Paired substitutions in a minibinder against an Arm DNA-binding domain-containing protein

The target was the Arm DNA-binding domain-containing protein from Odoribacter splanchnicus; the sequence used may be one domain of it.

Target sequence: MATVKTVLVKGRSNRSGKFPLVVQVLHKRRKKVVYTGFSIPDTLFDPVKGRVIDGGENTPESIRRINHRCESISRVLLKCISMIEKKSREYEIEDVFRTYGVLTHEAGFYFYFSRKIRELRESGH

Starting binder sequence, the first parent: SEYLDKVKKAKNADDALKSLEEMLFEVSKTVDPLDIKGQVQNLKDFMEMIEHILGRFGSQLSPEMIKLLKELYKGNKYRYNLLSN

Co-folded model of the target and the binder:
């Protein structure tokens, strides 16, 4: 059973004292993460709730945006897990991330082909 | 959809391709990762449009366009199989 959790990537402190904020999937004792694009200080992260809290240099609006990003990633990952588990009793963490990639890169897929078709049409093909 | 209908009514390859291009662009702006039913319906529509274009207008298409449409079709089929139950 795969699980989803928002965490900080901890190691040696970075120059700013901030740590990458990620959404982690655990399955069969393996883990993979989706980076949120944000880094936050450890003191502004509630590990029990998996949320960024008020304080420091962040505005309330910035905090809401960060938490919304985490929740959005988590919802799509949980949807992927649910879809896969309905189809298969056994799966690998790579199956989760393959499905996640398909769902989250859909706009880029359609845009790419729209542009390629236009280019060929305009060249007389 | 209205785009599929336009492809079926098209008089030539370019008009059909324009409708396919327009739908791809519009969907690229509105896709919702959590709306699986909507995504699956779009994939079905795209595959049907491509089948119609290749079937009816294949002789009007360059080899490059045929290759591109087949790649798009394969991408749609892969995504359809992954997302549908």
């Amino acid at each position: 059973m795969a699980t989803v959790k928002t965490v900080l990537v901890k190691g040696r402190s970075n120059r700013s004292g901030k740590f990458p904020l990620v959404v982690q999937v655990l399955h069969k004792r393996r883990k993979k993460v989706v980076y949120t694009g944000f880094s936050i200080p450890d003191t502004l992260f509630d590990p029990v709730k998996g949320r960024v809290i008020d304080g420091g240099e962040n505005t309330p609006e910035s905090i809401r945006r960060i938490n919304h990003r985490c929740e959005s990633i988590s919802r799509v990952l949980l949807k992927c897990i649910s879809m896969i588990e309905k189809k298969s009793r056994e799966y690998e963490i790579e199956d989760v991330f393959r499905t996640y990639g398909v769902l989250t890169h859909e706009a880029g897929f359609y845009f790419y082909f729209s542009r390629k078709i236009r280019e060929l049409r305009e060249s007389g093909h | 959809s209205e785009y599929l209908d336009k492809v079926k009514k098209a008089k030539n390859a370019d008009d059909a391709l324009k409708s396919l291009e327009e739908m791809l662009f519009e969907v690229s702006k509105t896709v919702d990762p959590l709306d699986i039913k909507g995504q699956v319906q779009n994939l079905k529509d795209f595959m049907e449009m491509i089948e119609h274009i290749l079937g009816r207008f294949g002789s009007q298409l360059s080899p490059e366009m045929i290759k591109l449409l087949k790649e798009l079709y394969k991408g749609n089929k892969y995504r359809y199989n992954l997302l549908s139950n």

All structures and effects described here were computed: each effect is a model's estimate of the quality of the interface, and none has been confirmed by experiment.

The V27A and L72N mutant was predicted to bind more strongly than the parent, and it became the new parent. V27, on binder helix 2, had rested against target Y110, and A27 still did. L72, on helix 4, had touched target F109 and F113; N72 kept only F113, while binder N76 picked up F109. Binder L43 also gained Y110, and E64 gained H125. The contacts did not show which substitution helped, but the smaller and more polar side chains evidently cost little here.

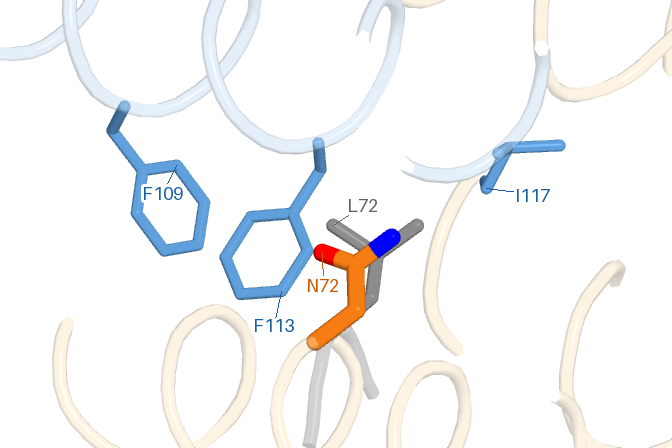
Close-up of L72N, with the old side chain in gray, the new one in orange and target residues F109, F113 and I117 in blue. Throughout, dashed lines are the polar contacts of just the one model drawn; the text counts only contacts that most of the models share.

The F46V and L82Q substitutions were predicted to reduce affinity for the target severely, so the parent was kept. F46, on helix 3, had touched target Y110, and L82, near the end of helix 4, had lain against R98 and V102 with a backbone hydrogen bond to K87. Neither new residue held a lasting contact. The binder's loop shifted too, with L34 losing target R75 and V76. A likely factor was the polar amide of Q82, a poor replacement for an oily side chain.

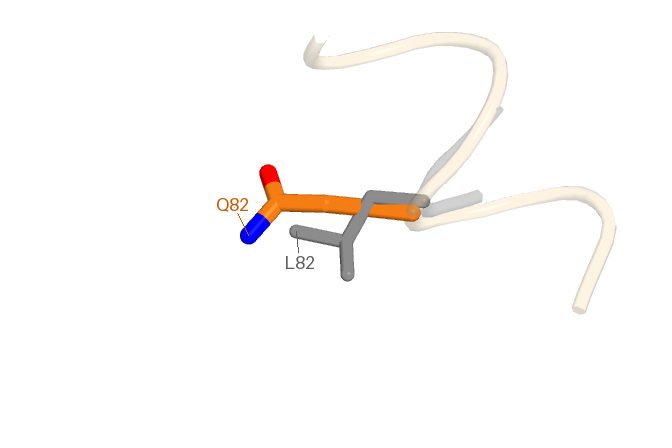
Close-up of L82Q, with the old binder laid onto the new pose and no target residue close enough to be drawn.

The F25W and A27L changes were predicted to hurt binding, and the parent stood. Both residues lie on helix 2, and both kept their partners: W25 stayed on target F111 and L27 on Y110. The losses were elsewhere. Binder E21 gave up its backbone hydrogen bond to S114, L43 left Y110, and S62 left H125. Both new side chains were larger than the old, so crowding may have disturbed the surrounding fit.

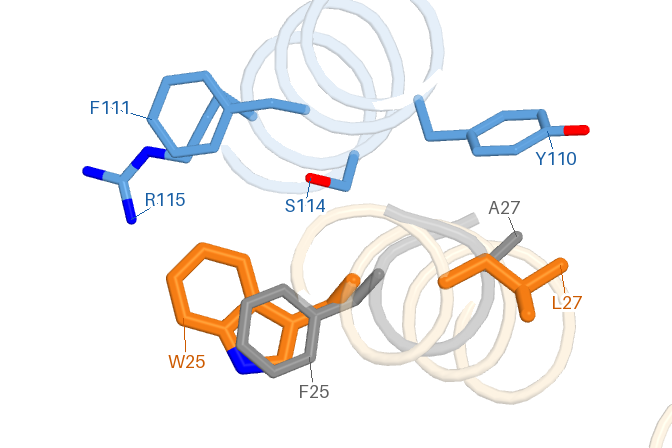
Close-up of F25W and A27L with target residues Y110, F111, S114 and R115.

The L24I and L34D mutant behaved in the predictions as a compromised binder and was not carried forward. On helix 2, I24 kept target Y110 and S114 but lost F113. In the loop, L34 had rested on R75 and V76; D34 instead formed salt bridges with R75 and K79 and a backbone hydrogen bond to K79. Binder R79 also lost its hydrogen bond to the backbone of V102. The new charge pairs apparently did not repay the loss of oily contact, although the two substitutions were not separated.

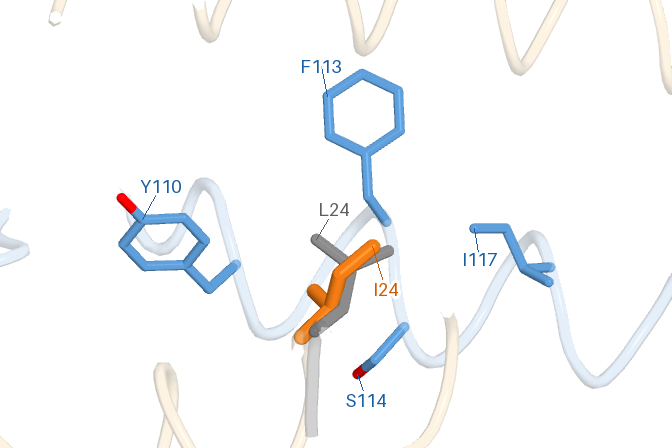
Close-up of L24I with target residues Y110, F113, S114 and I117.

For binding to the target, K18Q with E64V was predicted to be neutral, and the parent was unchanged. K18, on helix 2, had lain along target R121, and Q18 did the same. E64, on helix 4, had touched L120 and H125, and V64 kept both. Binder S62 gained a hydrogen bond to H125. Since two charges disappeared without a predicted penalty, neither seemed essential, unless opposite effects cancelled.

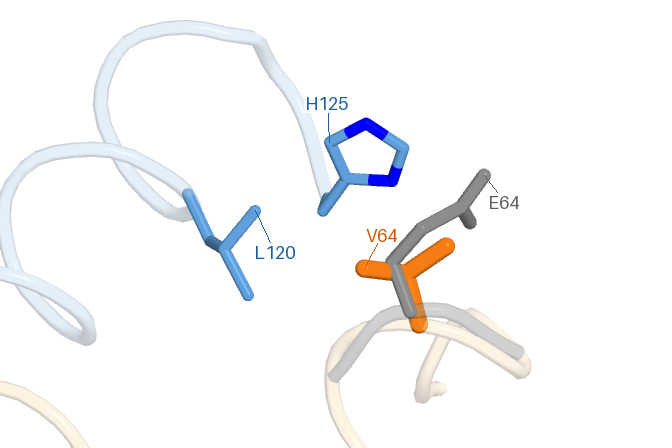
Close-up of E64V with target residues L120 and H125.

The S28G and R79K mutant was predicted to bind less strongly than the parent, which was retained. S28, on helix 2, had sat against target A107, Y110 and F111; G28 was left only loosely near them. On helix 4, K79 kept the salt bridge with E106 and the contacts with V102 and F109, but not R79's hydrogen bond to the backbone of V102. Lysine preserves the positive charge while offering fewer hydrogen-bonding groups than arginine, which may have contributed.

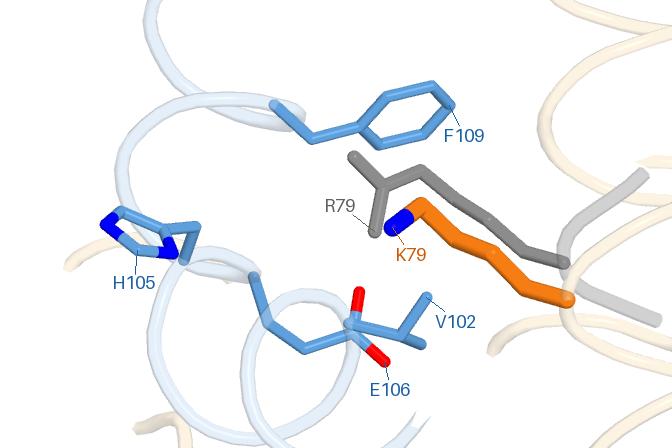
Close-up of R79K with target residues V102, H105, E106 and F109.

The A27P and E64L substitutions were predicted to reduce affinity for the target drastically, and the parent stayed in place. A27 had rested on target Y110, and E64 on L120 and H125. For this mutant the model could not place the binder reliably, so no contacts can be read for P27 or L64. Proline disrupts helices, and position 27 lies within helix 2, which makes A27P the likelier cause; the oily V64 had already been tolerated.

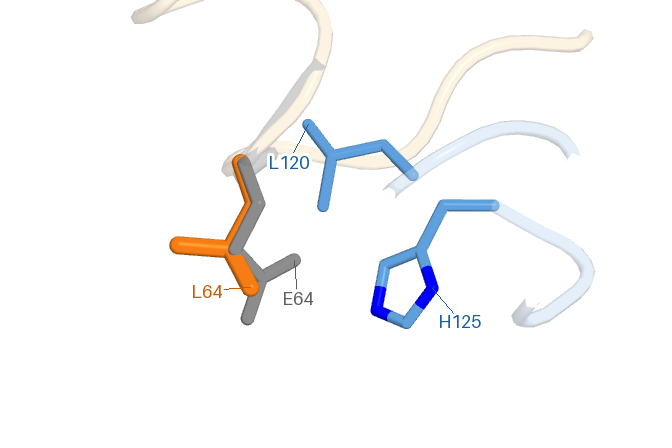
Close-up of E64L, with the variant laid onto the earlier design's pose and target residues L120 and H125 shown.

The S28A and N72G changes were predicted to hurt binding, and the mutant was set aside. A28 kept all three of S28's target partners, A107, Y110 and F111. G72, however, was only loosely near F109 and F113, where N72 had made firm contact with F113. Binder E71 also lost F113, and R79 again lost its hydrogen bond to the backbone of V102. Glycine has no side chain to offer and loosens helices, so N72G may have been the costlier half.

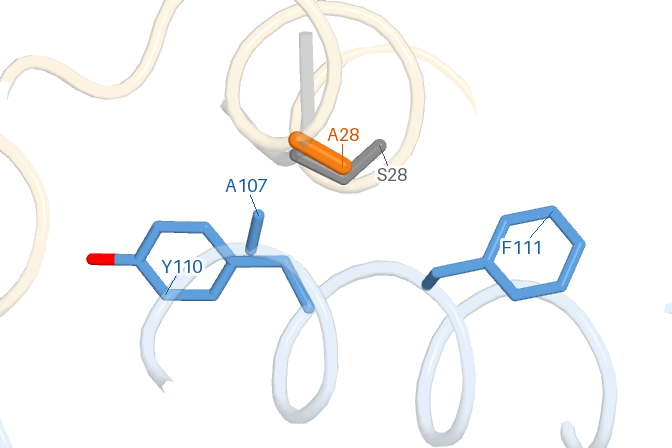
Close-up of S28A with target residues A107, Y110 and F111.

The E64D and E71K mutant behaved in the predictions as a binder equivalent to the parent, which was kept. The shorter D64 held target L120 but no longer reached H125. K71, also on helix 4, stayed against F113 despite its reversed charge. Its contact with that aromatic ring probably did not depend on the sign of the charge.

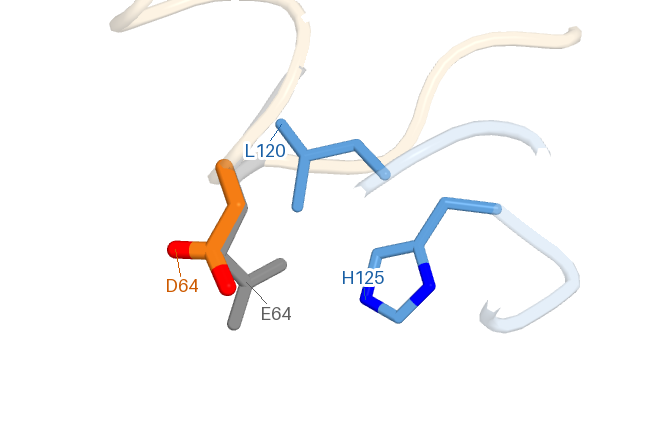
Close-up of E64D with target residues L120 and H125.

For binding to the target, E21H with L43F was predicted to be detrimental, and the parent was retained. E21, on helix 2, had made salt bridges with target R118 and R121. H21 replaced them with a hydrogen bond to R121, touched I117, and kept the backbone hydrogen bond to S114. On helix 3, F43 moved from Y110 to E106. Binder R79 lost its hydrogen bond to the backbone of V102, and P33 lost V76. The bulkier F43 may have fitted poorly, but the contacts did not settle which substitution was responsible.

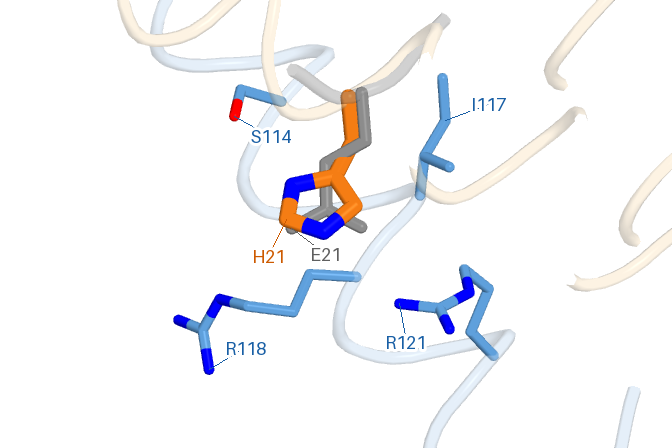
Close-up of E21H with target residues S114, I117, R118 and R121.

The L34T and D45E mutant was expected to bind less strongly than the parent and was not adopted. In the loop, T34 touched target R75 and K79 but lost the V76 contact that L34 had made. Position 45, on helix 3, had no lasting target contact before or after, which points toward L34T. Threonine is shorter and more polar than leucine, so it probably offered less oily surface.

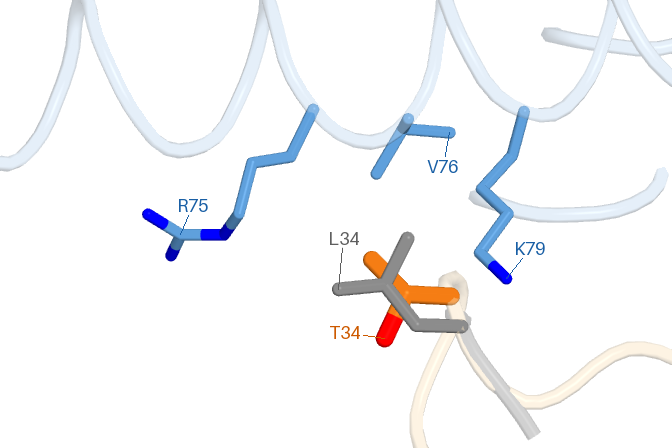
Close-up of L34T with target residues R75, V76 and K79.

The F46S and L68I substitutions were predicted to be neutral with respect to affinity for the target, and the parent remained. S46 was left only loosely near target Y110. On helix 4, I68 kept F113, K116 and L120 but lost I117, and binder S62 gained a hydrogen bond to H125. Isoleucine is as oily as leucine, which may explain its acceptance. The tolerance of S46 also suggests that L82Q, more than F46V, had damaged the earlier mutant.

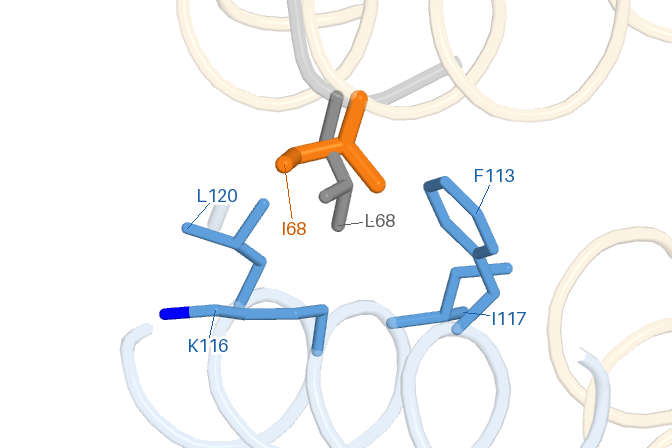
Close-up of L68I with target residues F113, K116, I117 and L120.

The E21K and S28D changes were predicted to be neutral for binding, and the parent was left as it was. K21 kept the backbone hydrogen bond to target S114 but placed a positive charge close to R121, where E21 had made a salt bridge. D28 held only F111, losing A107 and Y110. Binder F25 also left F111, while V31 and P33 gained T104. These contacts do not explain why no loss was predicted; they do argue against treating the salt bridges of E21 as indispensable.

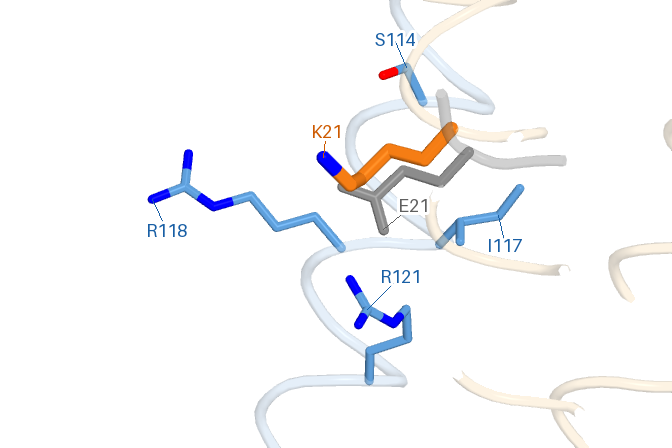
Close-up of E21K with target residues S114, I117, R118 and R121.

The E21I and N42M mutant behaved in the predictions as a badly compromised binder, and the parent was kept. I21 retained the backbone hydrogen bond to target S114 and touched I117 and R118, but both salt bridges were gone. On helix 3, M42 gained contact with Y110. Nearby, binder L17 lost R121 and L20 lost I117. An oily side chain beside two arginines was probably a poor match, though N42M could have contributed.

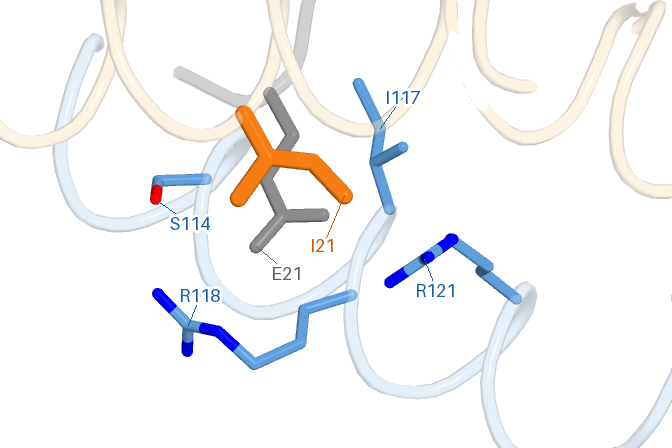
Close-up of E21I with target residues S114, I117, R118 and R121.

For binding to the target, K6R with N76L was predicted to be neutral, and the parent did not change. Position 6, on helix 1, made no lasting target contact with either residue. On helix 4, L76 kept N76's contact with target F109. Binder I50 and L69 gained F113 as E71 lost it. The ring of F109 apparently accepted either a polar or an oily neighbor.

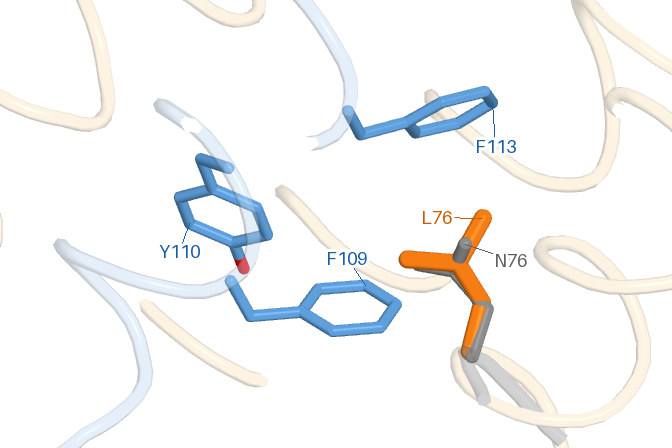
Close-up of N76L with target residues F109, Y110 and F113.

The E21S and S28A mutant was predicted to bind as strongly as the parent, which was retained. S21 lost the salt bridges with target R118 and R121, but kept the backbone hydrogen bond to S114 and added side-chain hydrogen bonds to that same residue. A28 again held A107, Y110 and F111. The new hydrogen bonds may have offset the lost charge pairs. The acceptance of A28 here also strengthens the suspicion that N72G had been the harmful partner of S28A.

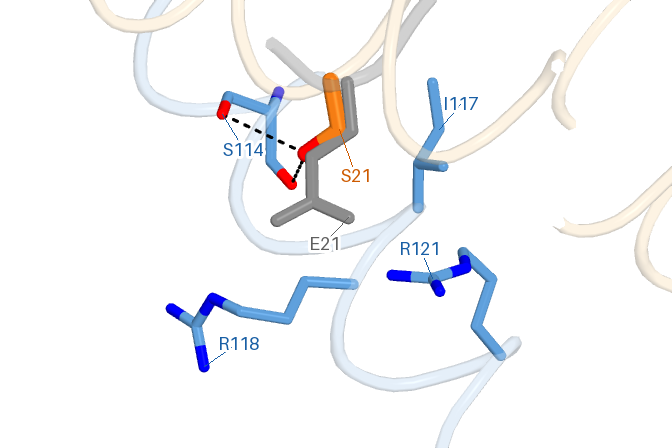
Close-up of E21S with target residues S114, I117, R118 and R121.

The Q39A and L82V substitutions were predicted to enhance affinity for the target, and this mutant became the new parent. On helix 3, Q39 had been only loosely near target V102, L103, E106 and Y110, and A39 was little different. On helix 4, V82 kept R98 and V102 and added T99, but lost L82's backbone hydrogen bond to K87. Valine stayed oily where glutamine had not, which may be why this position accepted it. The share owed to each substitution is unknown.

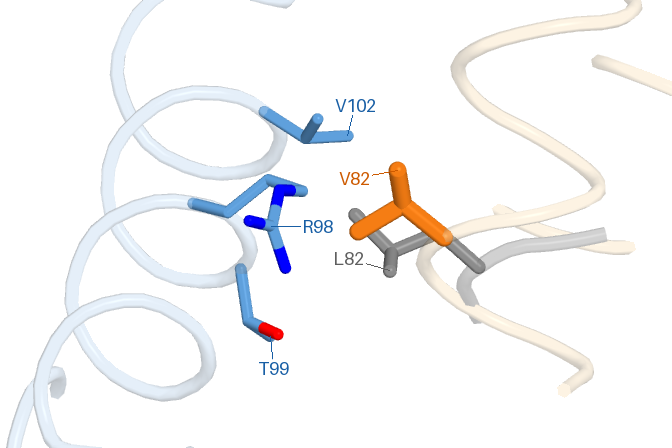
Close-up of L82V with target residues R98, T99 and V102.

The S28Q and L69E changes were predicted to hurt binding greatly, so the parent carrying A39 and V82 was kept. Q28 still touched target A107, Y110 and F111, but neighboring binder F25 lost F111. On helix 4, L69 had been only loosely near I117, whereas E69 pressed against it. A charged group against an oily isoleucine is unfavorable and may have contributed, as may the larger side chain at 28.

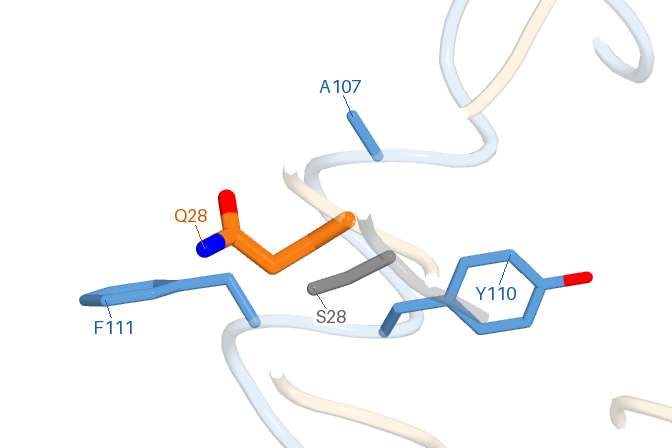
Close-up of S28Q with target residues A107, Y110 and F111.

The L34W and M65D mutant behaved in the predictions as a compromised binder, and the parent stood. W34 kept target R75 and K79 but lost V76. On helix 4, M65 had rested on L120, while D65 was only loosely near L120 and H125. Binder P33 also lost L103, and S62 lost H125. Replacing an oily side chain with a charged one beside L120 was probably unhelpful, though L34W may share the blame.

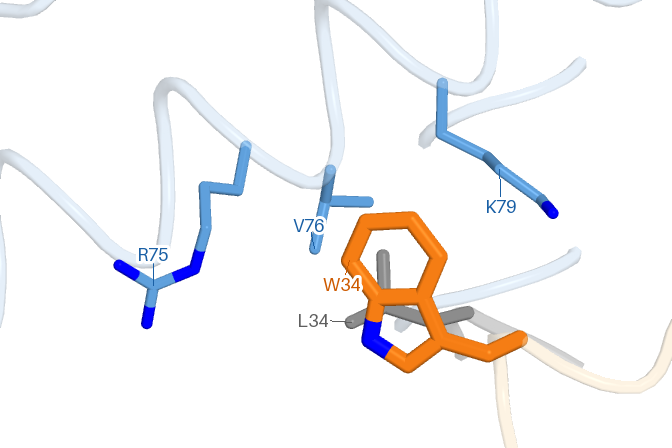
Close-up of L34W with target residues R75, V76 and K79.

The best design overall was therefore the mutant that introduced Q39A and L82V, which also carried V27A and L72N. It was predicted to bind far better than the starting design, and its modelled interface was confident. The backbone hydrogen bond to target K87, formerly made by L82, was now made by L83.

Best design sequence: SEYLDKVKKAKNADDALKSLEEMLFEASKTVDPLDIKGAVQNLKDFMEMIEHILGRFGSQLSPEMIKLLKENYKGNKYRYNVLSN

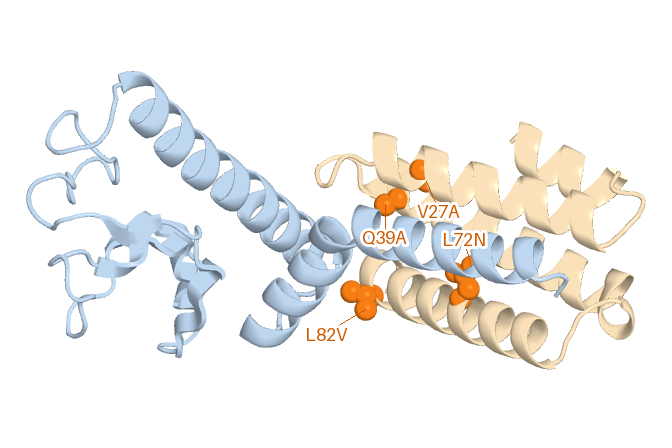
The whole final complex, with the target in pale blue, the binder in pale orange and the side chains that differ from the start as orange spheres.

Taken together, the predictions favor a binder that covers the target's oily and aromatic surface with well-fitted side chains. On binder helix 2, position 27 faces Y110 and favored small alanine; leucine came with a loss and proline with a collapse, each alongside another substitution. Position 28, against A107, Y110 and F111, keeps serine in the best design and accepted alanine or aspartate in some pairs, while glycine and glutamine appeared only in mutants that fared worse.

Position 21 lies beside S114, R118 and R121. Glutamate, serine and lysine were all compatible with good predictions, so a salt bridge does not seem strictly required, but oily isoleucine is probably best avoided. In the loop, leucine at 34 is the safest choice: aspartate, threonine and tryptophan all lost V76, and every mutant carrying them was predicted to be worse.

On helix 4, position 82 favors an oily residue, with valine in the best design and glutamine in one of the poorest. Position 72 suits asparagine against F113, and glycine there is doubtful. Arginine at 79 is worth keeping for its hydrogen bond to the backbone of V102, which was missing from several weakened mutants. Leucine or isoleucine serves at 68. Position 64 is forgiving, accepting glutamate, valine or aspartate near L120. New acidic groups near I117 or L120, as at 69 and 65, are best avoided, although those substitutions were never tested alone.